Sulfiredoxin poses a problem of mixed chemistry at this site. A helical stretch near its N-terminus exposes leucines, isoleucines and a phenylalanine among lysines and arginines, and a proline-rich loop lies nearby. A binder has to cover the greasy side chains while leaving the charged ones with water or a partner.

The target was a sulfiredoxin from winged insects (Pterygota), possibly a single domain of it: MNNISKRLSLITRFIFINKSTVISRMNCDMTSIHSSQDAEIHDVPMNILLRPFPPDVNDEKVASLMETLSNPKTESLVPPIDVLWITGREGGDYYYSFGGCHRYTAHRRLGRHTIKAKLIKSTITDLRTYLGNSTPDLK

The starting design was a helical minibinder of 91 residues: NSEEEVMKRIDDAEELFDKNKEEDLDKFLEMMLELLIEVLENRYVDAFDRFVKILIRFEKYVDENDIESEKAEEFVDLVEKYLDIQLDMNF

The predicted pose of the binder on its target:
């Protein structure tokens, strides 16, 4: 079988075998302004993001994302990262990011100053689910 | 709603493919990539189903004619990449 044909067959067979999952993912709106928490997509400065865990990334996926981000025709395909927005007990604002390791790393390696993010209004209790006893006192 | 416009553009791409002229293959592939990006960005489910059906026909065409062009290989590279980014397909 032709190599290009083999690769196309793997794509179409995956979609057929996993049809309900694929349809569910197609119905997932990653940019809706009314999806949960009244969140909007923001261009967030990378230097305000708090990422307490070391990234665990595949360099080939990062390089592929860097190519996608650098092409104006395809950059819109990269979803915003989720960011927990927490107001501290004295009114400070804190922006925690736990997911999106490949997207974050791709932006860092490109030297980007901002990253598209969905800000999710969150609480210290939400943060504790990630950090446990290491959760700082946010002022 | 522009899903109807996308469906018409899918019809145009399929018509070009149906003419079965090797000289039109690069244009067909370019149209398909542009359509895939728009379909994924806007989550047009019915258009995606149409795209996949045309992709199956293209798979058969590639195998029957032993297509090995750089453009066809680039097309598959990009289809795999975009589906993985948008639908987490891990090719």
């Amino acid at each position: 079988m032709n190599n290009i044909s083999k690769r196309l067959s793997l794509i179409t067979r995956f979609i057929f075998i996993n049809k309900s999952t694929v349809i569910s993912r197609m119905n997932c709106d990653m940019t809706s302004i009314h999806s949960s928490q009244d969140a909007e997509i923001h261009d967030v400065p990378m230097n305000i993001l708090l990422r307490p865990f070391p990234p665990d990334v595949n360099d080939e996926k990062v390089a592929s994302l860097m190519e996608t981000l650098s092409n104006p025709k395809t950059e819109s395909l990269v979803p915003p990262i989720d960011v927990l927005w927490i107001t501290g007990r004295e009114g400070g604002d804190y922006y925690y990011s736990f997911g999106g390791c490949h997207r974050y790393t791709a932006h860092r390696r490109l030297g980007r100053h901002t990253i598209k993010a969905k800000l999710i209004k969150s609480t210290i209790t939400d943060l504790r689910t990630y950090l446990g006893n290491s959760t700082p006192d946010l002022k | 709603n522009s899903e109807e416009e996308v469906m018409k553009r899918i019809d145009d791409a399929e018509e070009l493919f149906d003419k079965n002229k090797e000289e039109d293959l690069d244009k067909f592939l370019e149209m398909m990539l542009e359509l895939l990006i728009e379909v994924l960005e806007n989550r047009y489910v019915d258009a995606f189903d149409r795209f996949v059906k045309i992709l199956i026909r293209f798979e058969k065409y590639v195998d029957e004619n032993d297509i090995e062009s750089e453009k066809a290989e680039e097309f598959v590279d990009l289809v795999e990449k975009y589906l993985d980014i948008q639908l987490d397909m891990n090719f």

All structures and binding outcomes here were computed, and none was measured. Each design was made from the best design so far and compared with it, and replacements always refer to binder residues.

The first design was L55R+F75L+V76A. L55 had rested on target L8 and T12, F75 had grazed target L8, and V76 had covered target R7 and L8. The variant was predicted to lose much of its affinity, and the starting design was kept. No reliable pose emerged. Adding a charge and trimming two side chains around one target leucine probably spoiled a nonpolar patch, though the three effects could not be separated.

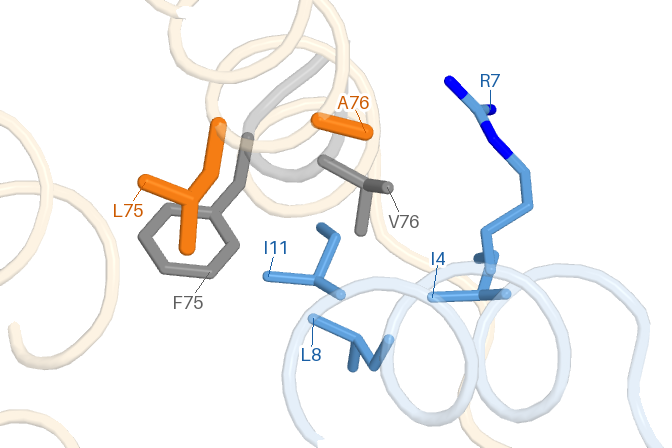
V76A and F75L are overlaid on the earlier pose near target I4, R7, L8 and I11, with old side chains gray, new ones orange and target residues blue. Each close-up shows one of several predicted models, with close polar atoms joined by dashes; the discussion ignores those that don't recur across predictions.

In I85L+N90D+F91N, I85 had lain against target L65 and T68, N90 had hydrogen-bonded to target K61, and F91 had touched target I11. The modelled association was stronger, and this became the best design so far. The pose shifted: L85 met target L77 and P79, D90 had no lasting partner, and N91 paired its backbone with that of target C101 and H102. Anchoring the binder's tail in a new place may have outweighed the contacts lost elsewhere, but no single replacement could be credited.

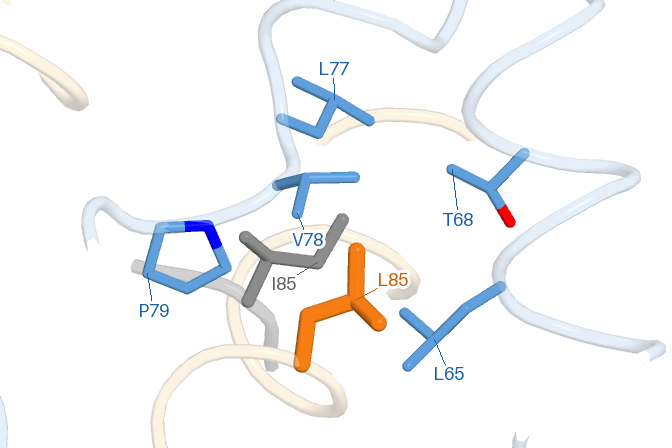
I85L is shown with target L65, T68, L77, V78 and P79.

V39A shortened a residue in the binder's second helix that had no lasting target contact. Predicted binding stayed about where it was, and the replacement was not adopted. A39 also made no steady contact, which suggested that the position mattered little to recognition.

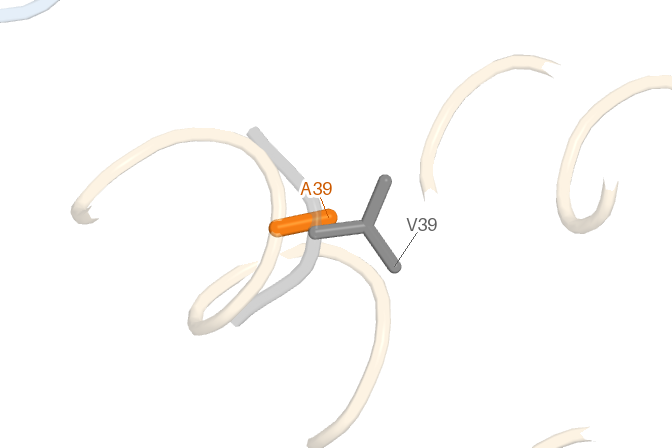
V39A is shown, with no target residue close enough to be drawn.

D66N+L85I+N91Q altered the binder's hydrogen bond to target N2, its packing on target L77 and P79, and its backbone pairing with target C101 and H102, respectively. The combination was expected to weaken the complex greatly and was set aside. The model could not place it with confidence. Each change looked conservative, yet moving a branch point or lengthening an amide can matter in a close fit.

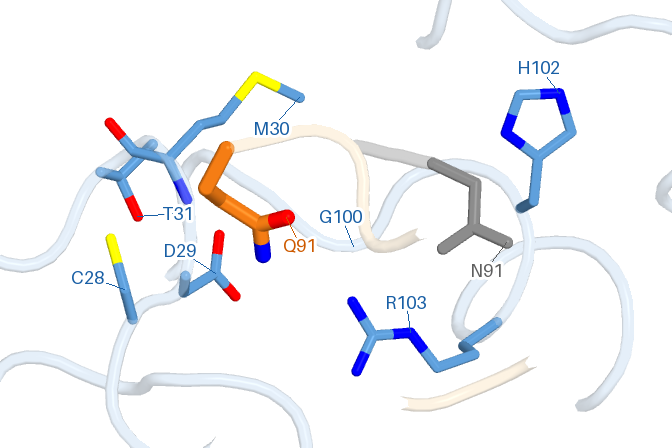
N91Q is overlaid on the earlier pose near target D29, G100, H102 and R103.

L87I changed a leucine in the binder's fourth helix that lay on target F14 and V22. This binder likely ranked below the best design so far, and leucine stayed. I87 kept target F14 but lost V22. Isoleucine branches next to the backbone, so it probably lacked the reach to span both.

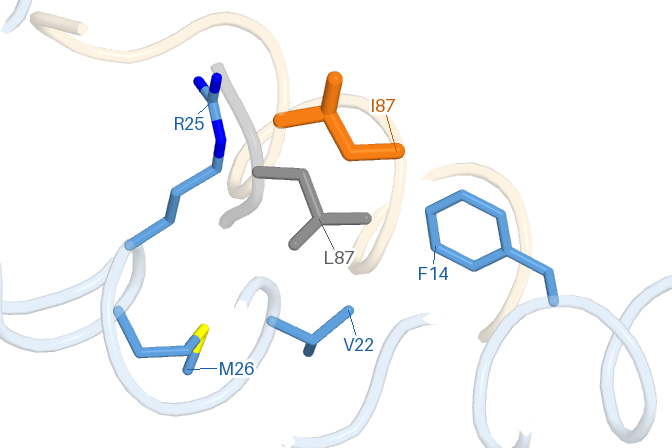
L87I is shown with target F14, V22, R25 and M26.

E41N replaced a glutamate in the second helix that had formed a salt bridge with target K116. The variant was predicted to gain a great deal of affinity and became the best design so far. N41 nestled against target P80, and its backbone hydrogen-bonded to target K118. Binder R43 also gained contacts with target M26 and D82. The short, neutral amide probably let the helix settle closer, which could be worth more than an ion pair competing with water.

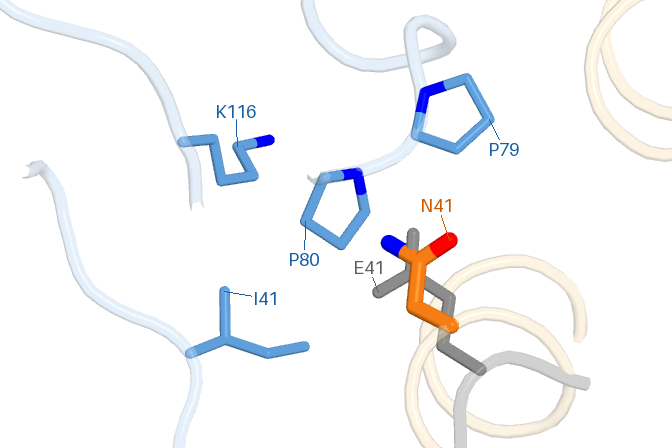
E41N is shown with target I41, P79, P80 and K116.

Next came R43V+L55D+E80L. R43 had touched target M26 and bridged to target D29 and D82, while sitting near the like charge of target K118. L55 had contacted target T12, and E80 had paired with target R7 and lain on I11. The computed association was weaker, so the design was dropped. V43 kept only target M26, D55 hydrogen-bonded to target T12, and L80 kept only target I11. Lost salt bridges and a carboxylate on a largely nonpolar face were both plausible costs.

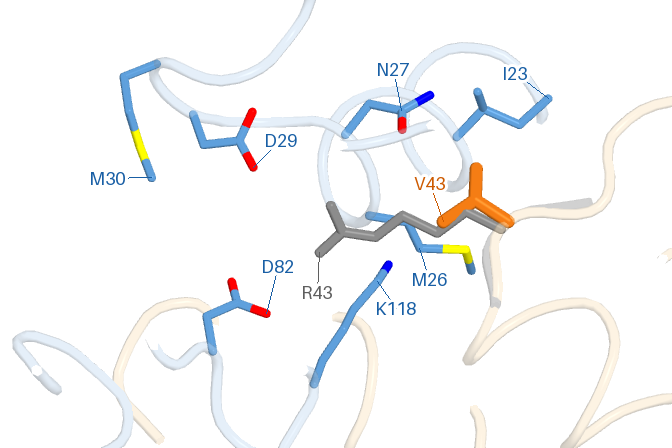
R43V is shown with target M26, D29, D82 and K118.

E73I exchanged a glutamate that rested on target I4. Predicted binding hardly moved, and glutamate was retained. I73 touched the same residue, so glutamate's methylene groups may already have supplied what this contact could use.

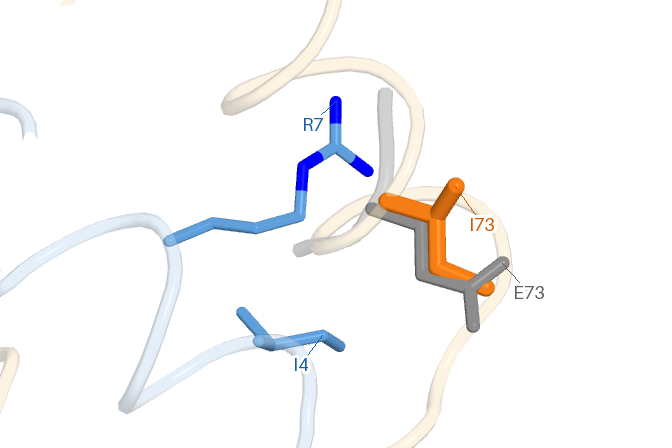
E73I is shown with target I4 and R7.

N41L+R43E+L85F changed the binder's contacts with target P80 and K118, with target M26, D29 and D82, and with target L77 and P79, respectively. It was expected to destabilize the complex severely and was discarded. No dependable pose was found. Extra bulk on either side of the target's proline pair might have caused crowding, while the part played by the charge reversal remained unclear.

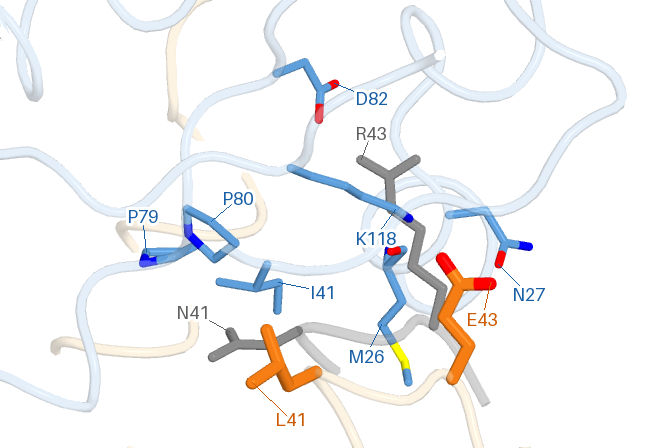
R43E and N41L are shown with target M26, P79, P80, D82 and K118.

In L55K+S69T+L85A, L55 had contacted target T12, S69 had brushed target I4, and L85 had covered target L77 and P79. The binder likely ranked far below the best design so far and was not kept. Its placement was uncertain. Alanine would have left leucine's space largely empty, and lysine again put a charge at position 55, so either could have contributed.

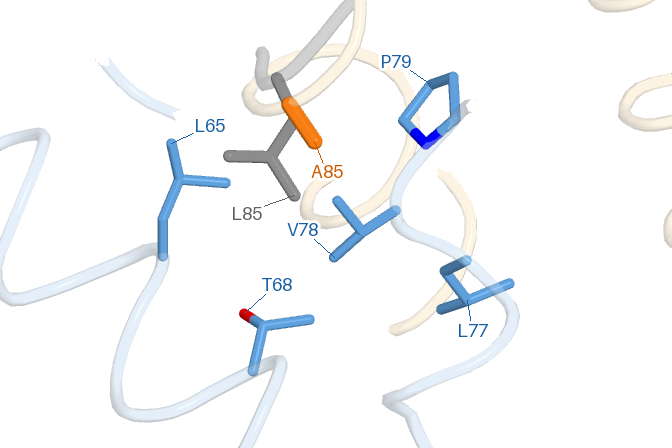
L85A is shown with target L65, T68, L77, V78 and P79.

N41M+I67A+N91T replaced three residues that hydrogen-bonded through their backbones: N41 to target K118, I67 to target N2, and N91 to target C101 and H102. N41 had also touched target P80. The variant was predicted to lose affinity sharply and was abandoned. It had no trustworthy pose. The backbone atoms were all still present, so the side chains may have mattered by positioning them.

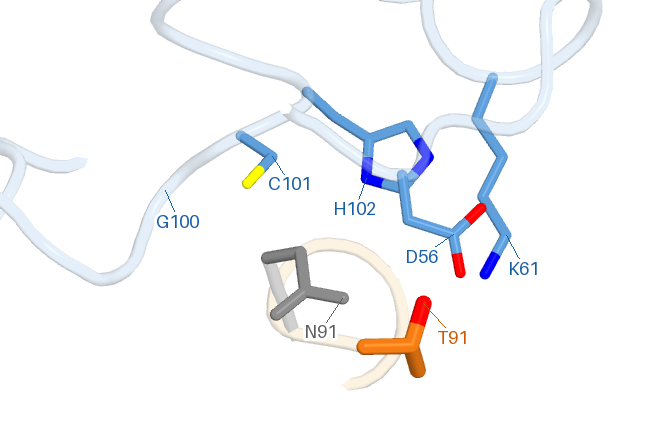
N91T is overlaid on the earlier pose near target K61, G100, C101 and H102.

In L78W+E80L+L87V, L78 had leaned on target L77, E80 on target R7 and I11, and L87 on target F14 and V22. The modelled association was far weaker, and nothing was carried forward. No convincing complex formed. A bulky indole, the loss of a salt-bridging acid and another short, branched residue at 87 were all possible causes.

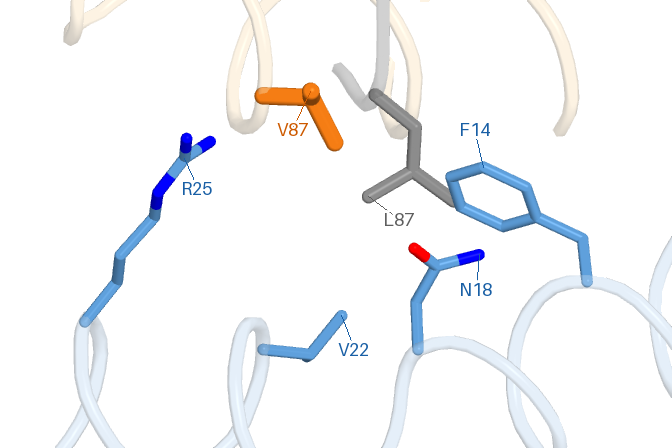
L87V is shown with target F14, N18, V22 and R25.

S2I changed a serine near the binder's N-terminus that had no persistent target contact. Computed binding stayed much the same, and serine remained. The isoleucine found no partner either, so the added nonpolar surface apparently had nothing to cover.

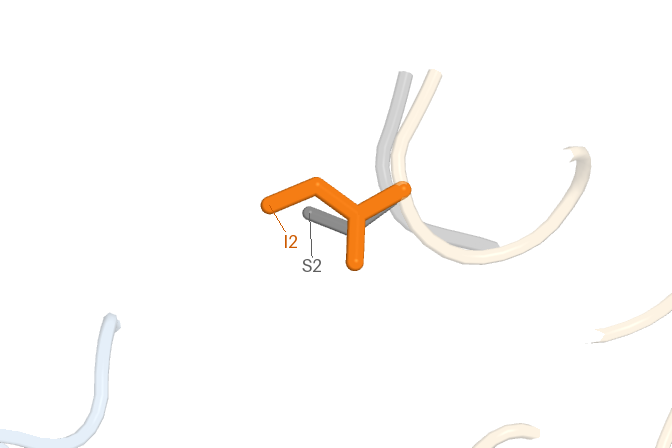
S2I is shown, with no target residue within drawing range.

R43E+E68Q+Y82A revisited the binder arginine that touched target M26, D29 and D82 and lay near K118. E68 had skimmed target N2 and I4, and Y82 had rested on target L77. The set was expected to strengthen the complex and became the best design so far. E43 lay along target R25 and formed a salt bridge with target K118, Q68 remained peripheral, and A82 only grazed target L77. Turning a repulsion into an attraction may have helped. However, R43E was never tried alone, and it had not rescued the design containing N41L and L85F.

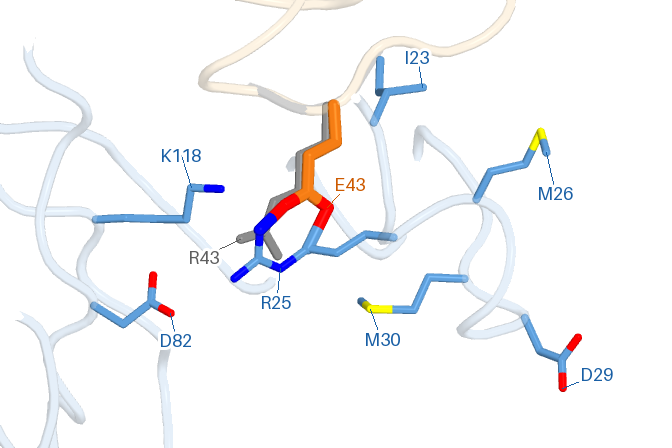
R43E is shown with target R25, M26, D29, D82 and K118.

N41Y enlarged the asparagine that sat on target P80 with its backbone bonded to target K118. This binder likely ranked lower, so asparagine stayed. Y41 spread over target I41, P79, P80 and K116 and hydrogen-bonded to the backbone of target S76 and V78. Yet the bond to target K118 disappeared, and binder L85 lost target P79. The ring probably gained its contacts by displacing more useful ones.

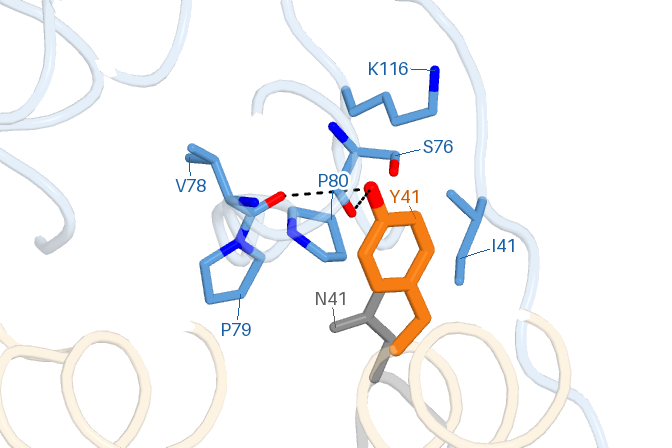
N41Y is shown with target I41, S76, V78, P79, P80 and K116.

In A72K+L85V+N91D, A72 had touched target I4, and L85 had covered target L77, V78 and P79. N91 had lain on target L65 and paired with the backbone of target H102 and R103. The variant was predicted to lose much of its affinity and was rejected. K72 still met target I4, but V85 moved toward target L65 and T68, keeping only V78, and D91 scarcely reached target H102. Binder N41 also lost its bond to target K118. Several anchors seemed to have loosened together.

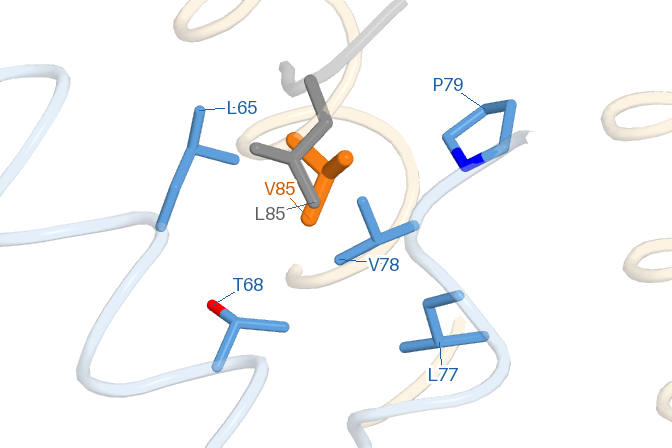
L85V is shown with target L65, T68, L77, V78 and P79.

In I67V+A82Y+L87M, the backbone of I67 had bonded to target N2, A82 had grazed target L77, and L87 had lain on target F14 and T21. The modelled association was about equally strong, and the best design so far stood. V67 kept the backbone bond, Y82 regained packing on target L77, and M87 kept both of leucine's partners. Methionine, unbranched near the backbone, probably had the reach that isoleucine lacked.

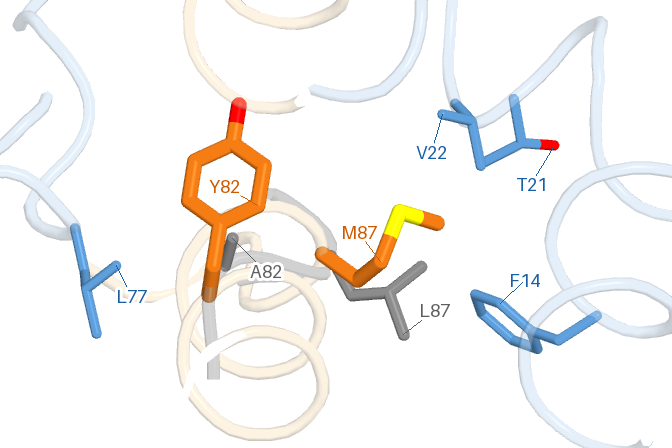
L87M and A82Y are shown with target F14, T21, V22 and L77.

N42H replaced an asparagine that only brushed target I41. Predicted binding stayed roughly level, and the replacement was left out. H42 packed against target I41 and hydrogen-bonded to the backbone of target Q37, but binder E43 lost its salt bridge to target K118 and binder L85 lost target P79. The gains and losses may have cancelled.

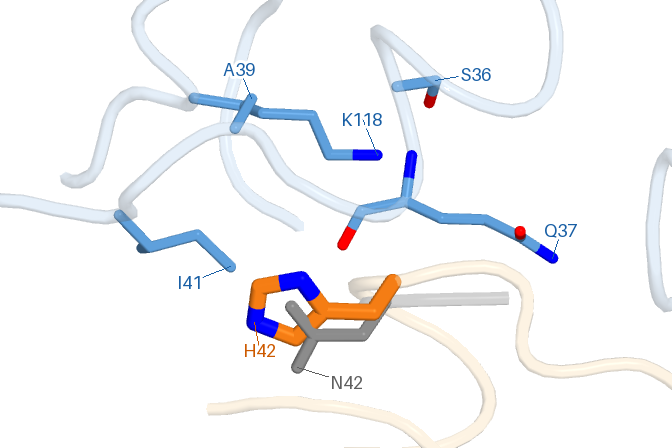
N42H is shown with target S36, Q37, A39, I41 and K118.

The best design overall carried E41N+R43E+E68Q+Y82A+I85L+N90D+F91N. It was predicted to bind far better than the starting design, with a confidently modelled interface: NSEEEVMKRIDDAEELFDKNKEEDLDKFLEMMLELLIEVLNNEYVDAFDRFVKILIRFEKYVDENDIQSEKAEEFVDLVEKALDLQLDMDN

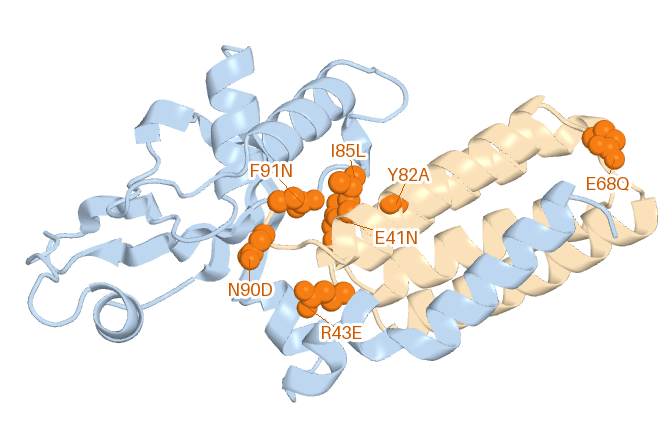
The whole final complex is shown with the target pale blue, the binder pale orange and the side chains that differ from the start as orange spheres.

Taken together, the predictions favored a nonpolar binder face, including F48, V52, L55, F58, V62 and V76, over target I4, L8, T12, I15 and V22. Acids bordered it, with binder D49 meeting target K19, and binder D77 and E80 meeting target R7. Many of these positions were never varied, but every design that charged position 55 or removed the acid at 80 fared worse, always alongside other changes.

The clearest single preference was for a small, neutral amide at binder position 41, beside target P80, over glutamate or tyrosine. Position 87 favored leucine against target F14, with methionine apparently tolerated. With less certainty, since these came from combined replacements, the predictions favored glutamate at 43 facing target K118, leucine at 85 on target L77 to P79, and asparagine at 91 beside target H102. They argued against bulk at 41, against branching next to the backbone at 85 and 87, and against adding contacts that displaced existing anchors.